# Designing an antibody Fv against a Haladaptatus YD repeat-containing protein

The target is a YD repeat-containing protein from Haladaptatus, possibly a single domain of it.

Target sequence: MPHRDSDYTPLSPMATEALTHLRTRFGSSESFTYEQAGRVLREHDIESVLVDDLLETLLLRGYLYEVGDNLRITD

Starting Fv, with each chain numbered sequentially: VH: QVQLQESGPGLVKPSQTLSLTCTVSAYPNRRVYIDNWIRQHPGKGLEWIGYIRSRGRTNYNPSLKSRVTISRDTSKNQFSLKLSSVTAADTAVYYCARANQLTGLDSWGQGTTLTVSS VL: DIQMTQSPSSLSASVGDRVTITCRASQNIGIFLAWYQQKPGKVPKPLIYSASKLQSGVPSRFSGSGSGTDFTLTISSLQPEDVATYFCHQSYSSSWTFGAGTKLELK

Computed backbone of the complex, before any changes:
């Protein structure tokens, strides 16, 4: 079954794609940097200009959270 | 832990522009957050004025939008409210508050009273 | 704009009572709902985020439930220090909205 991170507000296709790539690369208990996240997204052909907005969306929606200067995937 | 403190003039004359500043102290420091202005008229409920996101995008209460500007000075860890053309109806306690996610306002300042009076 | 309708506007209850306060959104807001407690003369204090999650330091007698349009704040056993006005708040849309508040008093 798909993960239910936001039952009533679907992410945009681009944000969903970004989250999927991050989940494929990083474990749920793994910390990674903004630079590492950005590199993953760019390696999957997401335009650099969109990366910061996508990460902001994922953080504000609670799919990611900050720990110190690093990020983690929720759940 | 996040601490927010409002500062401003306390008293403003009708037709002037209200200017308030919120100073933010955050440990640990975060890159993504939403900083808000909220007010409460005497004996009334809470009214959201607007916010500024960490990346600078603003949104305002539609009923106030024509008079509101929210801005950020990242070098001073401050964000500000300007409300133009004030009247007695703008007399309220003004709060600044931070949300780290869209799910709630985690931290609030103590509030500052603004009175609009001739 | 998303309107948030709180019920009741005020209520009185006795120590030990189960208290229920409701909040209804004019459209589906998912779980983007929070509850705040404001005691007289004090700043609002966060209670519940993400509709049902307890803020750190909030007593376990407080709970939140609901998703979509209908939300409930419950105090399982009212204590004297729970006298306050309670506000719900939606953050789903770009224009955030508070409910009008529910004033809770002791009998």
């Amino acid at each position: 079954m798909p993960h239910r991170d936001s039952d009533y507000t679907p992410l945009s296709p681009m944000a969903t794609e970004a989250l999927t790539h991050l989940r494929t690369r990083f474990g749920s208990s793994e910390s990674f940097t903004y630079e590492q996240a950005g590199r993953v997204l760019r390696e999957h052909d997401i335009e650099s200009v969109l990366v910061d907005d996508l990460l902001e969306t994922l953080l504000l929606r609670g799919y990611l959270y900050e720990v110190g200067d690093n990020l983690r995937i929720t759940d | 832990q996040v601490q927010l403190q409002e500062s401003g003039p306390g008293l403003v004359k009708p037709s002037q522009t209200l200017s308030l500043t919120c100073t933010v102290s955050a440990y640990p420091n975060r890159r993504v957050y939403i900083d808000n202005w909220i007010r409460q008229h005497p004996g009334k409920g809470l009214e959201w004025i607007g916010y500024i996101r960490s990346r600078g995008r603003t949104n305002y209460n539609p009923s106030l939008k024509s008079r509101v500007t929210i801005s950020r000075d990242t070098s001073k860890n401050q964000f500000s409210l300007k409300l133009s053309s004030v009247t007695a109806a703008d007399t309220a306690v003004y709060y600044c508050a931070r949300a780290n996610q869209l799910t709630g306002l985690d931290s609030w300042g103590q509030g500052t009273t603004l009175t609009v009076s001739s | 704009d998303i309107q948030m309708t709180q019920s009741p506007s005020s209520l009185s209850a006795s120590v030990g009572d189960r208290v229920t306060i409701t909040c209804r959104a004019s459209q589906n807001i998912g779980i983007f709902l929070a509850w705040y407690q404001q005691k007289p003369g004090k700043v609002p204090k966060p209670l519940i985020y993400s509709a049902s999650k307890l803020q750190s330091g909030v007593p376990s007698r407080f709970s939140g439930s609901g998703s979509g349009t209908d939300f409930t704040l419950t105090i399982s056993s009212l204590q004297p220090e729970d006298v306050a006005t309670y506000f719900c708040h939606q953050s789903y849309s770009s224009s955030w909205t508070f409910g009008a508040g529910t004033k809770l008093e002791l009998k």

All structures and binding effects described here are computed predictions, not laboratory measurements.

## The target's helical face and the nearby light chain

Round 1. Heavy-chain R53, in CDR-H2, lies against target E56 and L60 and forms a salt bridge with E56. How does predicted binding shift, if at all, with R to P at position 53?

Prediction: It shifts sharply downward, so the starting design remains the parent. The variant cannot be placed reliably on the target. Proline has neither the charge nor the reach of arginine, and probably cannot replace its grip on E56.

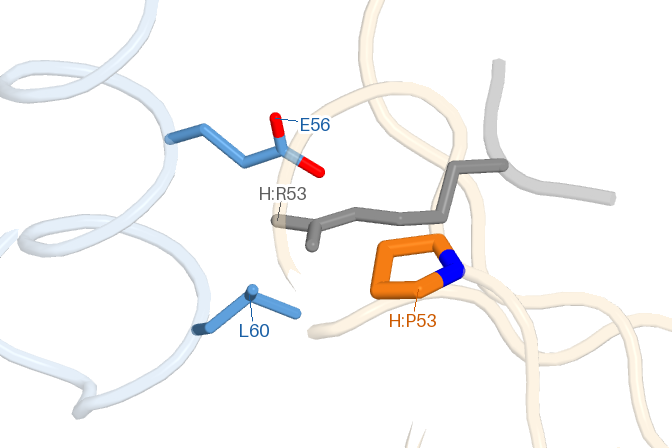
Heavy-chain R to P at position 53 near target E56 and L60, with the old side chain gray, the new one orange and target residues blue. Here and below, any dashes link polar atoms that lie close in one sampled model; the text counts only contacts that most of the models share.

Round 2. Light-chain N28, in CDR-L1, has no consistent contact with the target. After N to Q at position 28, is the binder expected to bind more or less avidly?

Prediction: Apparently neither, and the parent is kept. Q28 also finds no steady partner, although heavy-chain L102 now touches target R61. Slightly lengthening an unengaged amide side chain seems to matter little.

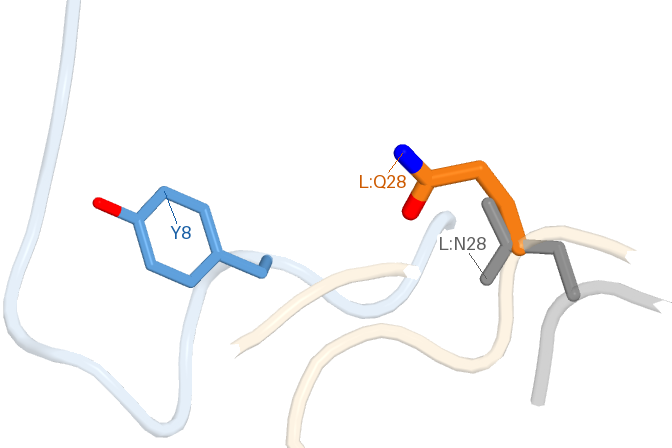
Light-chain N to Q at position 28, with target Y8.

Round 3. Heavy-chain L102, in CDR-H3, makes no lasting target contact in the parent. Does L to T at position 102 leave the target bound more firmly in the model?

Prediction: Yes, more firmly, and this variant becomes the parent. T102 rests against target L60, makes a backbone-to-backbone hydrogen bond with it, and hydrogen-bonds to target R61. Light-chain Y92 also trades target T9 for P10. A smaller side chain with a hydroxyl probably lets the loop settle against this end of the helix.

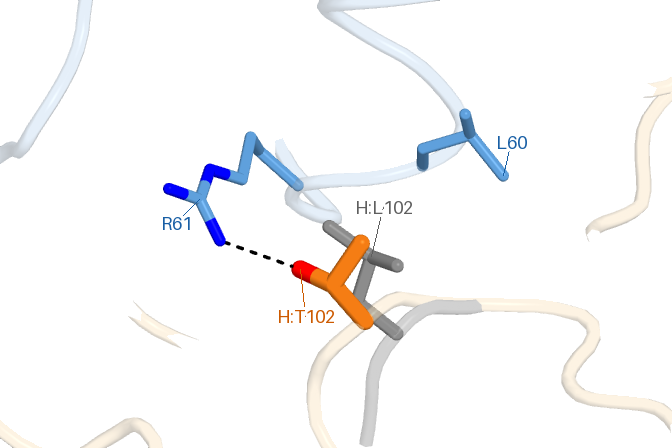
Heavy-chain L to T at position 102, with target L60 and R61.

## CDR-H1 and CDR-H2

Round 4. Heavy-chain V32, in CDR-H1, nestles against target E56, L59 and L60. What is the predicted binding consequence of V to Y at position 32?

Prediction: Greatly reduced binding, so the parent stands. Y32 touches target Y34, D52, L55, E56 and L59 and hydrogen-bonds to D52, including its backbone, but the binder shifts. Heavy-chain N100 gains a hydrogen bond to target E66, and heavy-chain Q101 reaches target R4 and L59. Meanwhile, heavy-chain I34 loses target L60, and the hydrogen bonds from heavy-chain R53 to target T57 and from heavy-chain T102 to the L60 backbone disappear. The ring seems too bulky for this site, gaining contacts at the cost of a better arrangement.

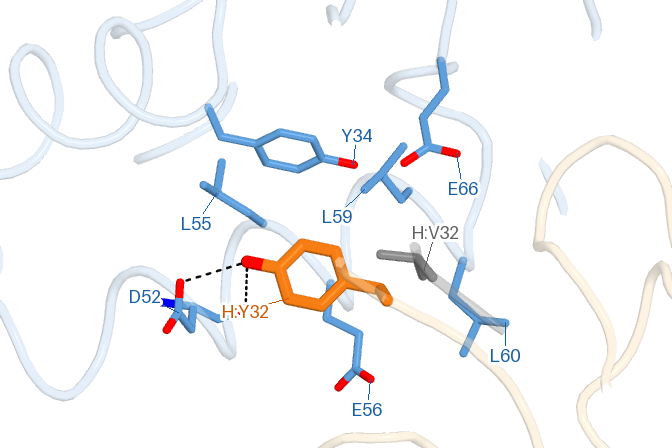
Heavy-chain V to Y at position 32, with target Y34, D52, L55, E56, L59, L60 and E66.

Round 5. In the current parent, heavy-chain R53 hydrogen-bonds to target T57 as well as pairing with E56 and touching L60. How would you characterise the modelled effect of R to W at position 53?

Prediction: Strongly unfavourable, and the mutation is dropped. No dependable binding arrangement emerges. Tryptophan offers a broad surface, but its rigid, uncharged ring cannot form the salt bridge.

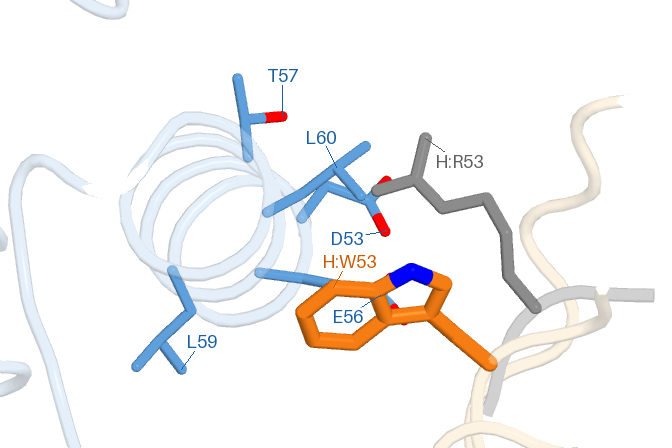
Heavy-chain R to W at position 53, with target D53, E56, T57, L59 and L60.

Round 6. Heavy-chain R57, in CDR-H2, has no stable partner on the target. Which way, if any, does computed binding move with R to T at position 57?

Prediction: It moves far downward, and R57 stays. The model no longer settles on a convincing complex. Direct contacts do not explain this, though the arginine might support the loop or add useful positive charge near the target's acidic helix.

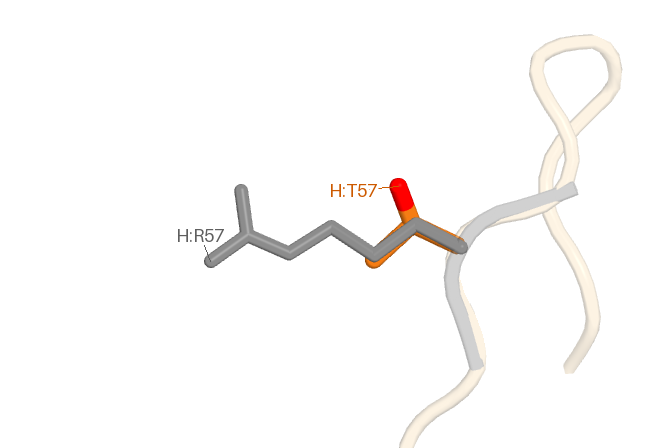
Heavy-chain R to T at position 57, laid onto the parent's pose, with no target residue close enough to draw.

Round 7. Heavy-chain R30, in CDR-H1, forms a salt bridge with E66 on a target strand. After R to P at position 30, is predicted binding more or less avid?

Prediction: Much less avid, it seems, so the parent is unchanged. The binder's position becomes uncertain. Losing the positive charge near E66 is a plausible cause, and proline may also constrain the loop.

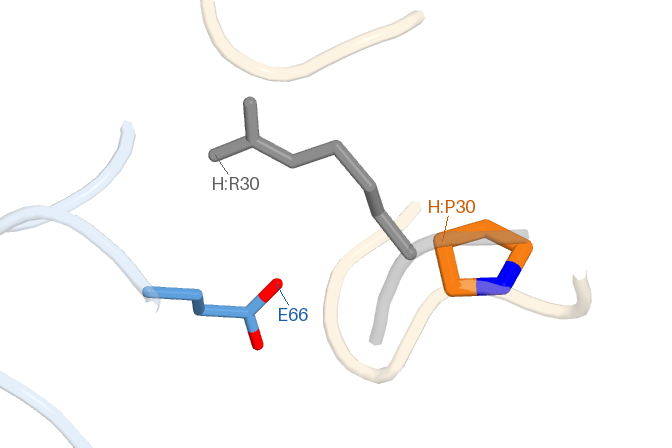
Heavy-chain R to P at position 30, with target E66.

Round 8. Heavy-chain R53 bridges target E56, T57 and L60. Is the target expected to be held more firmly with R to L at position 53?

Prediction: No, far less firmly, and the mutation is set aside. The variant has no well-defined place on the target. Leucine could in principle suit L60, but offers nothing polar to E56 or T57.

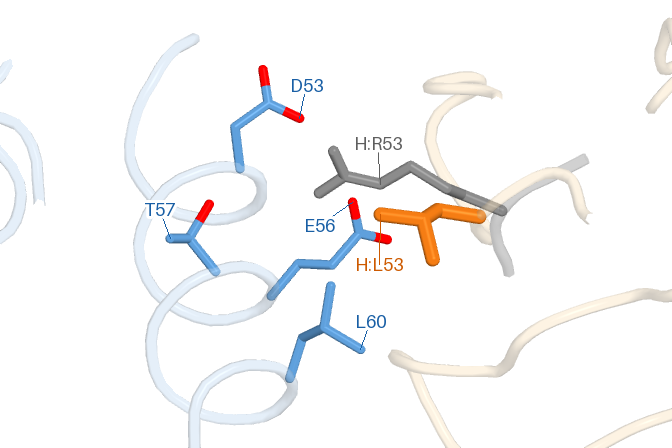
Heavy-chain R to L at position 53, with target D53, E56, T57 and L60.

## The region around target L60

Round 9. Heavy-chain T102 lies against target L60 and hydrogen-bonds to its backbone and to R61. What does T to P at position 102 mean for predicted binding?

Prediction: Sharply reduced binding, so T102 is retained. No trustworthy complex is found. Proline lacks both the hydroxyl and the backbone NH, so it probably cannot preserve threonine's hydrogen bonding.

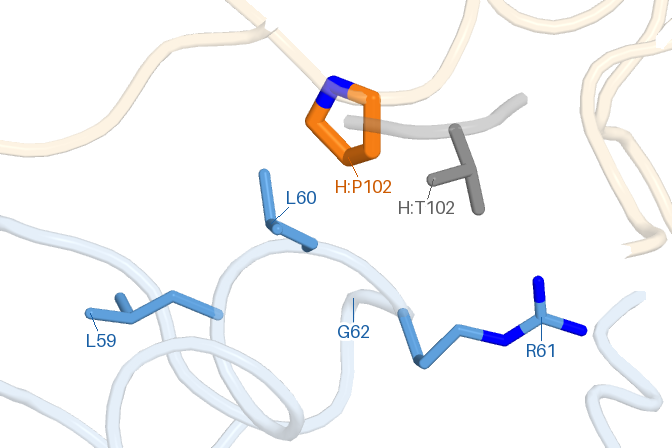
Heavy-chain T to P at position 102, with target L59, L60, R61 and G62.

Round 10. Heavy-chain R53 pairs its charge with target E56 while also contacting T57 and L60. How would you describe the computed effect of R to K at position 53?

Prediction: Highly unfavourable, and the parent stays. Even with the charge preserved, the binder cannot be docked with confidence. Taken with proline, tryptophan and leucine, this suggests that the site needs arginine's length and its flat guanidinium group, which can engage E56 and T57 together.

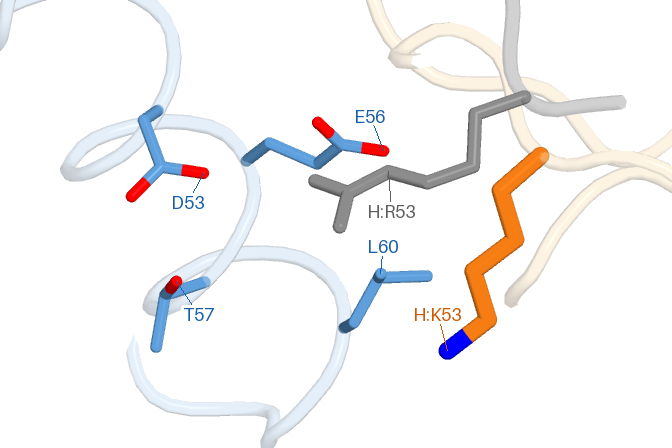
Heavy-chain R to K at position 53, with target D53, E56, T57 and L60.

Round 11. Heavy-chain Q101, in CDR-H3, sits against target L60 and G62. Does predicted binding shift with Q to L at position 101?

Prediction: It shifts downward, and Q101 is kept. The binder adopts a different pose, in which L101 touches target L59 and L60 and makes a backbone hydrogen bond to target R4. The hydrophobic side chain may favour the target's leucines over G62, drawing the binder into a poorer overall fit.

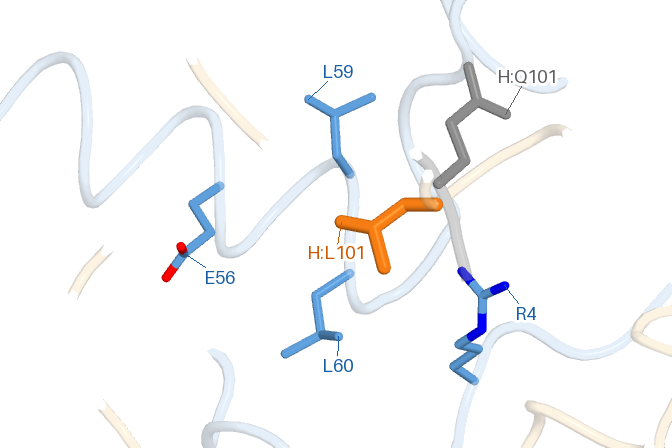
Heavy-chain Q to L at position 101, with the old binder laid onto the new pose and target R4, E56, L59 and L60 drawn.

## CDR-L1 and the edges of the interface

Round 12. Light-chain G30, in CDR-L1, only grazes target Y8. After G to P at position 30, should the binder bind more or less avidly in the model?

Prediction: Far less avidly, so the parent is retained. The variant finds no reliable orientation. So faint a contact hardly explains this, but glycine may allow a loop shape that proline cannot adopt.

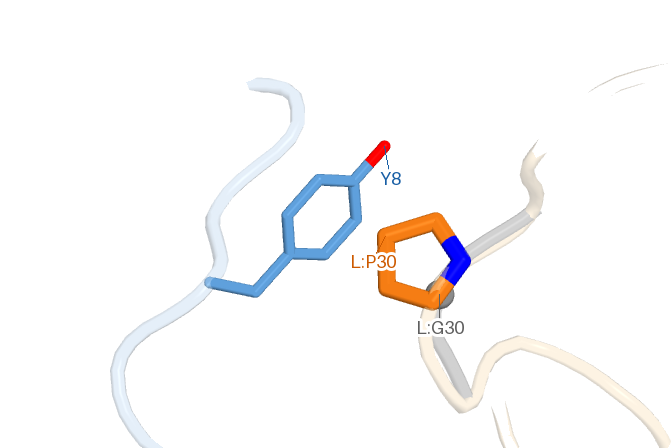
Light-chain G to P at position 30, laid onto the parent's pose, with target Y8.

Round 13. Light-chain F32, also in CDR-L1, leans against target R61. Is the target predicted to be bound more firmly after F to Y at position 32?

Prediction: Yes, more firmly, and this becomes the parent. Y32 keeps the R61 contact, adds target P10 and hydrogen-bonds to the R61 backbone. Elsewhere, heavy-chain V32 gains a backbone hydrogen bond to target E66, and light-chain N28 meets target Y8. The hydroxyl likely adds a polar anchor while the ring preserves the existing fit.

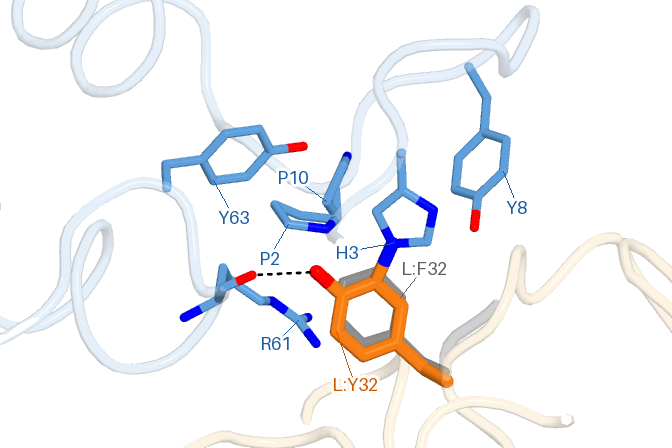
Light-chain F to Y at position 32, with target P2, H3, Y8, P10, R61 and Y63.

Round 14. In this parent, heavy-chain R57 just brushes target D53. What is the expected binding consequence of R to T at position 57 here?

Prediction: Greatly reduced binding, as in round 6, and R57 stays. Again the complex is poorly defined. The slight contact is not explanation enough, though nearby D53 fits the idea that positive charge helps.

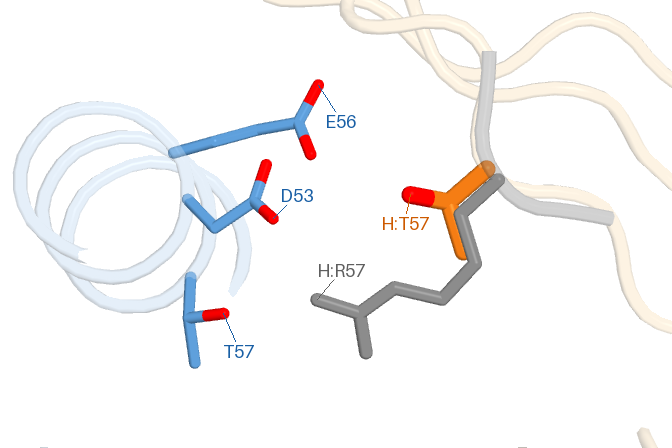
Heavy-chain R to T at position 57, laid onto the parent's pose, with target D53, E56 and T57.

Round 15. Heavy-chain R30 now makes only marginal contact with target E66. How would you characterise the predicted effect of R to N at position 30?

Prediction: Strongly unfavourable, so the parent holds. The model cannot place this variant securely. Since asparagine fares as poorly as proline did, the loss of arginine's charge and reach is a likelier common cause than backbone stiffness.

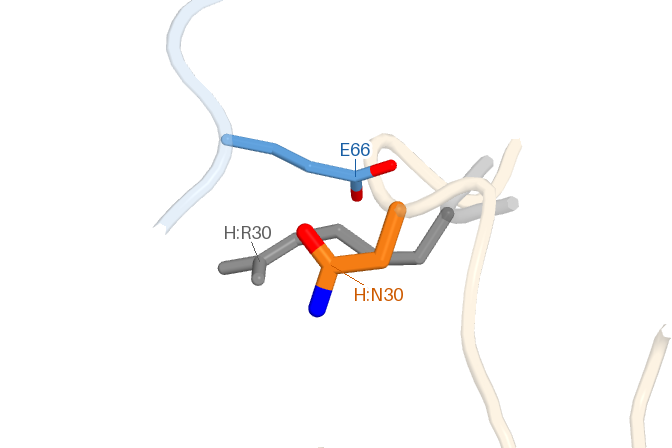
Heavy-chain R to N at position 30, with target E66.

Round 16. Heavy-chain N100, in CDR-H3, lightly skims target L59 and L60. How does modelled binding shift, if at all, with N to Y at position 100?

Prediction: It shifts upward, and the mutation is carried forward. Y100 also only skims those leucines, while heavy-chain R30 comes to rest against target E66. The contacts at position 100 do not explain the gain, which may come indirectly from how the loops sit.

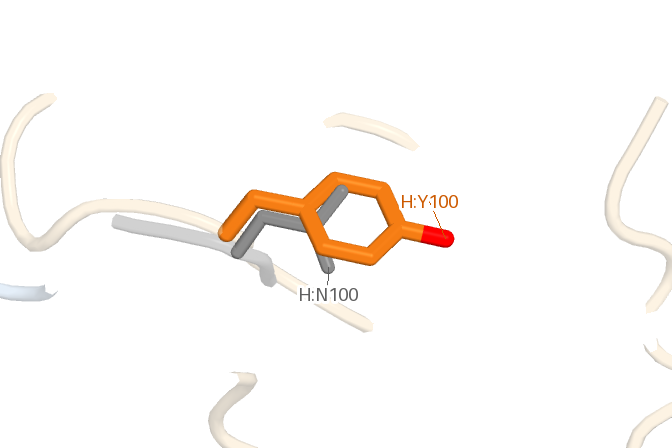
Heavy-chain N to Y at position 100, with no target residue close enough to draw.

## What this target wants from a binder

The best design combines heavy-chain L to T at position 102, heavy-chain N to Y at position 100 and light-chain F to Y at position 32. It is predicted to bind far better than the starting Fv, with a confidently modelled interface.

Final Fv: VH: QVQLQESGPGLVKPSQTLSLTCTVSAYPNRRVYIDNWIRQHPGKGLEWIGYIRSRGRTNYNPSLKSRVTISRDTSKNQFSLKLSSVTAADTAVYYCARAYQTTGLDSWGQGTTLTVSS VL: DIQMTQSPSSLSASVGDRVTITCRASQNIGIYLAWYQQKPGKVPKPLIYSASKLQSGVPSRFSGSGSGTDFTLTISSLQPEDVATYFCHQSYSSSWTFGAGTKLELK

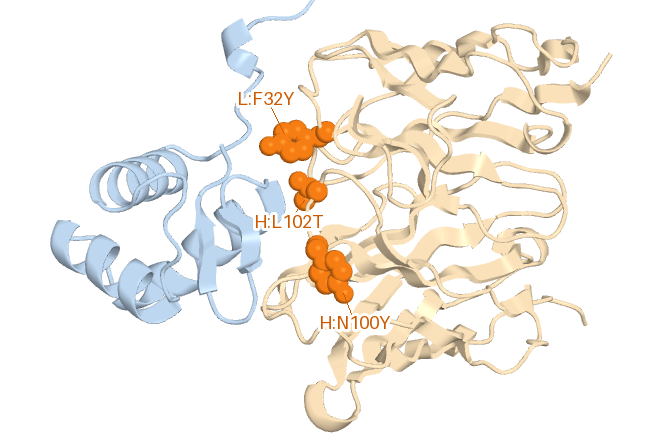
The whole final complex, with the target pale blue, the binder pale orange and side chains that differ from the start as orange spheres.

The predictions favour arginines facing the target's acidic residues. Heavy-chain R53 pairs with E56, heavy-chain R55 with D52 and D53, and heavy-chain R30 lies against E66. Heavy-chain R57 also appears important despite its scant contact.

Around target L59 and L60, the predictions favour compact hydrophobic side chains, as in heavy-chain V32 and I34. At the end of that helix they favour hydroxyl-bearing residues, with heavy-chain T102 and light-chain Y32 hydrogen-bonding to target L60 and R61. Light-chain Y92 covers the target's Y8 to P10 loop. In CDR-H3, glutamine is preferred to leucine at position 101, and tyrosine to asparagine at 100.

The changes to avoid, by these predictions, are replacing heavy-chain R30, R53 or R57 (even with lysine, in the case of R53), putting a bulky ring at heavy-chain position 32, and introducing proline at the loop positions tested.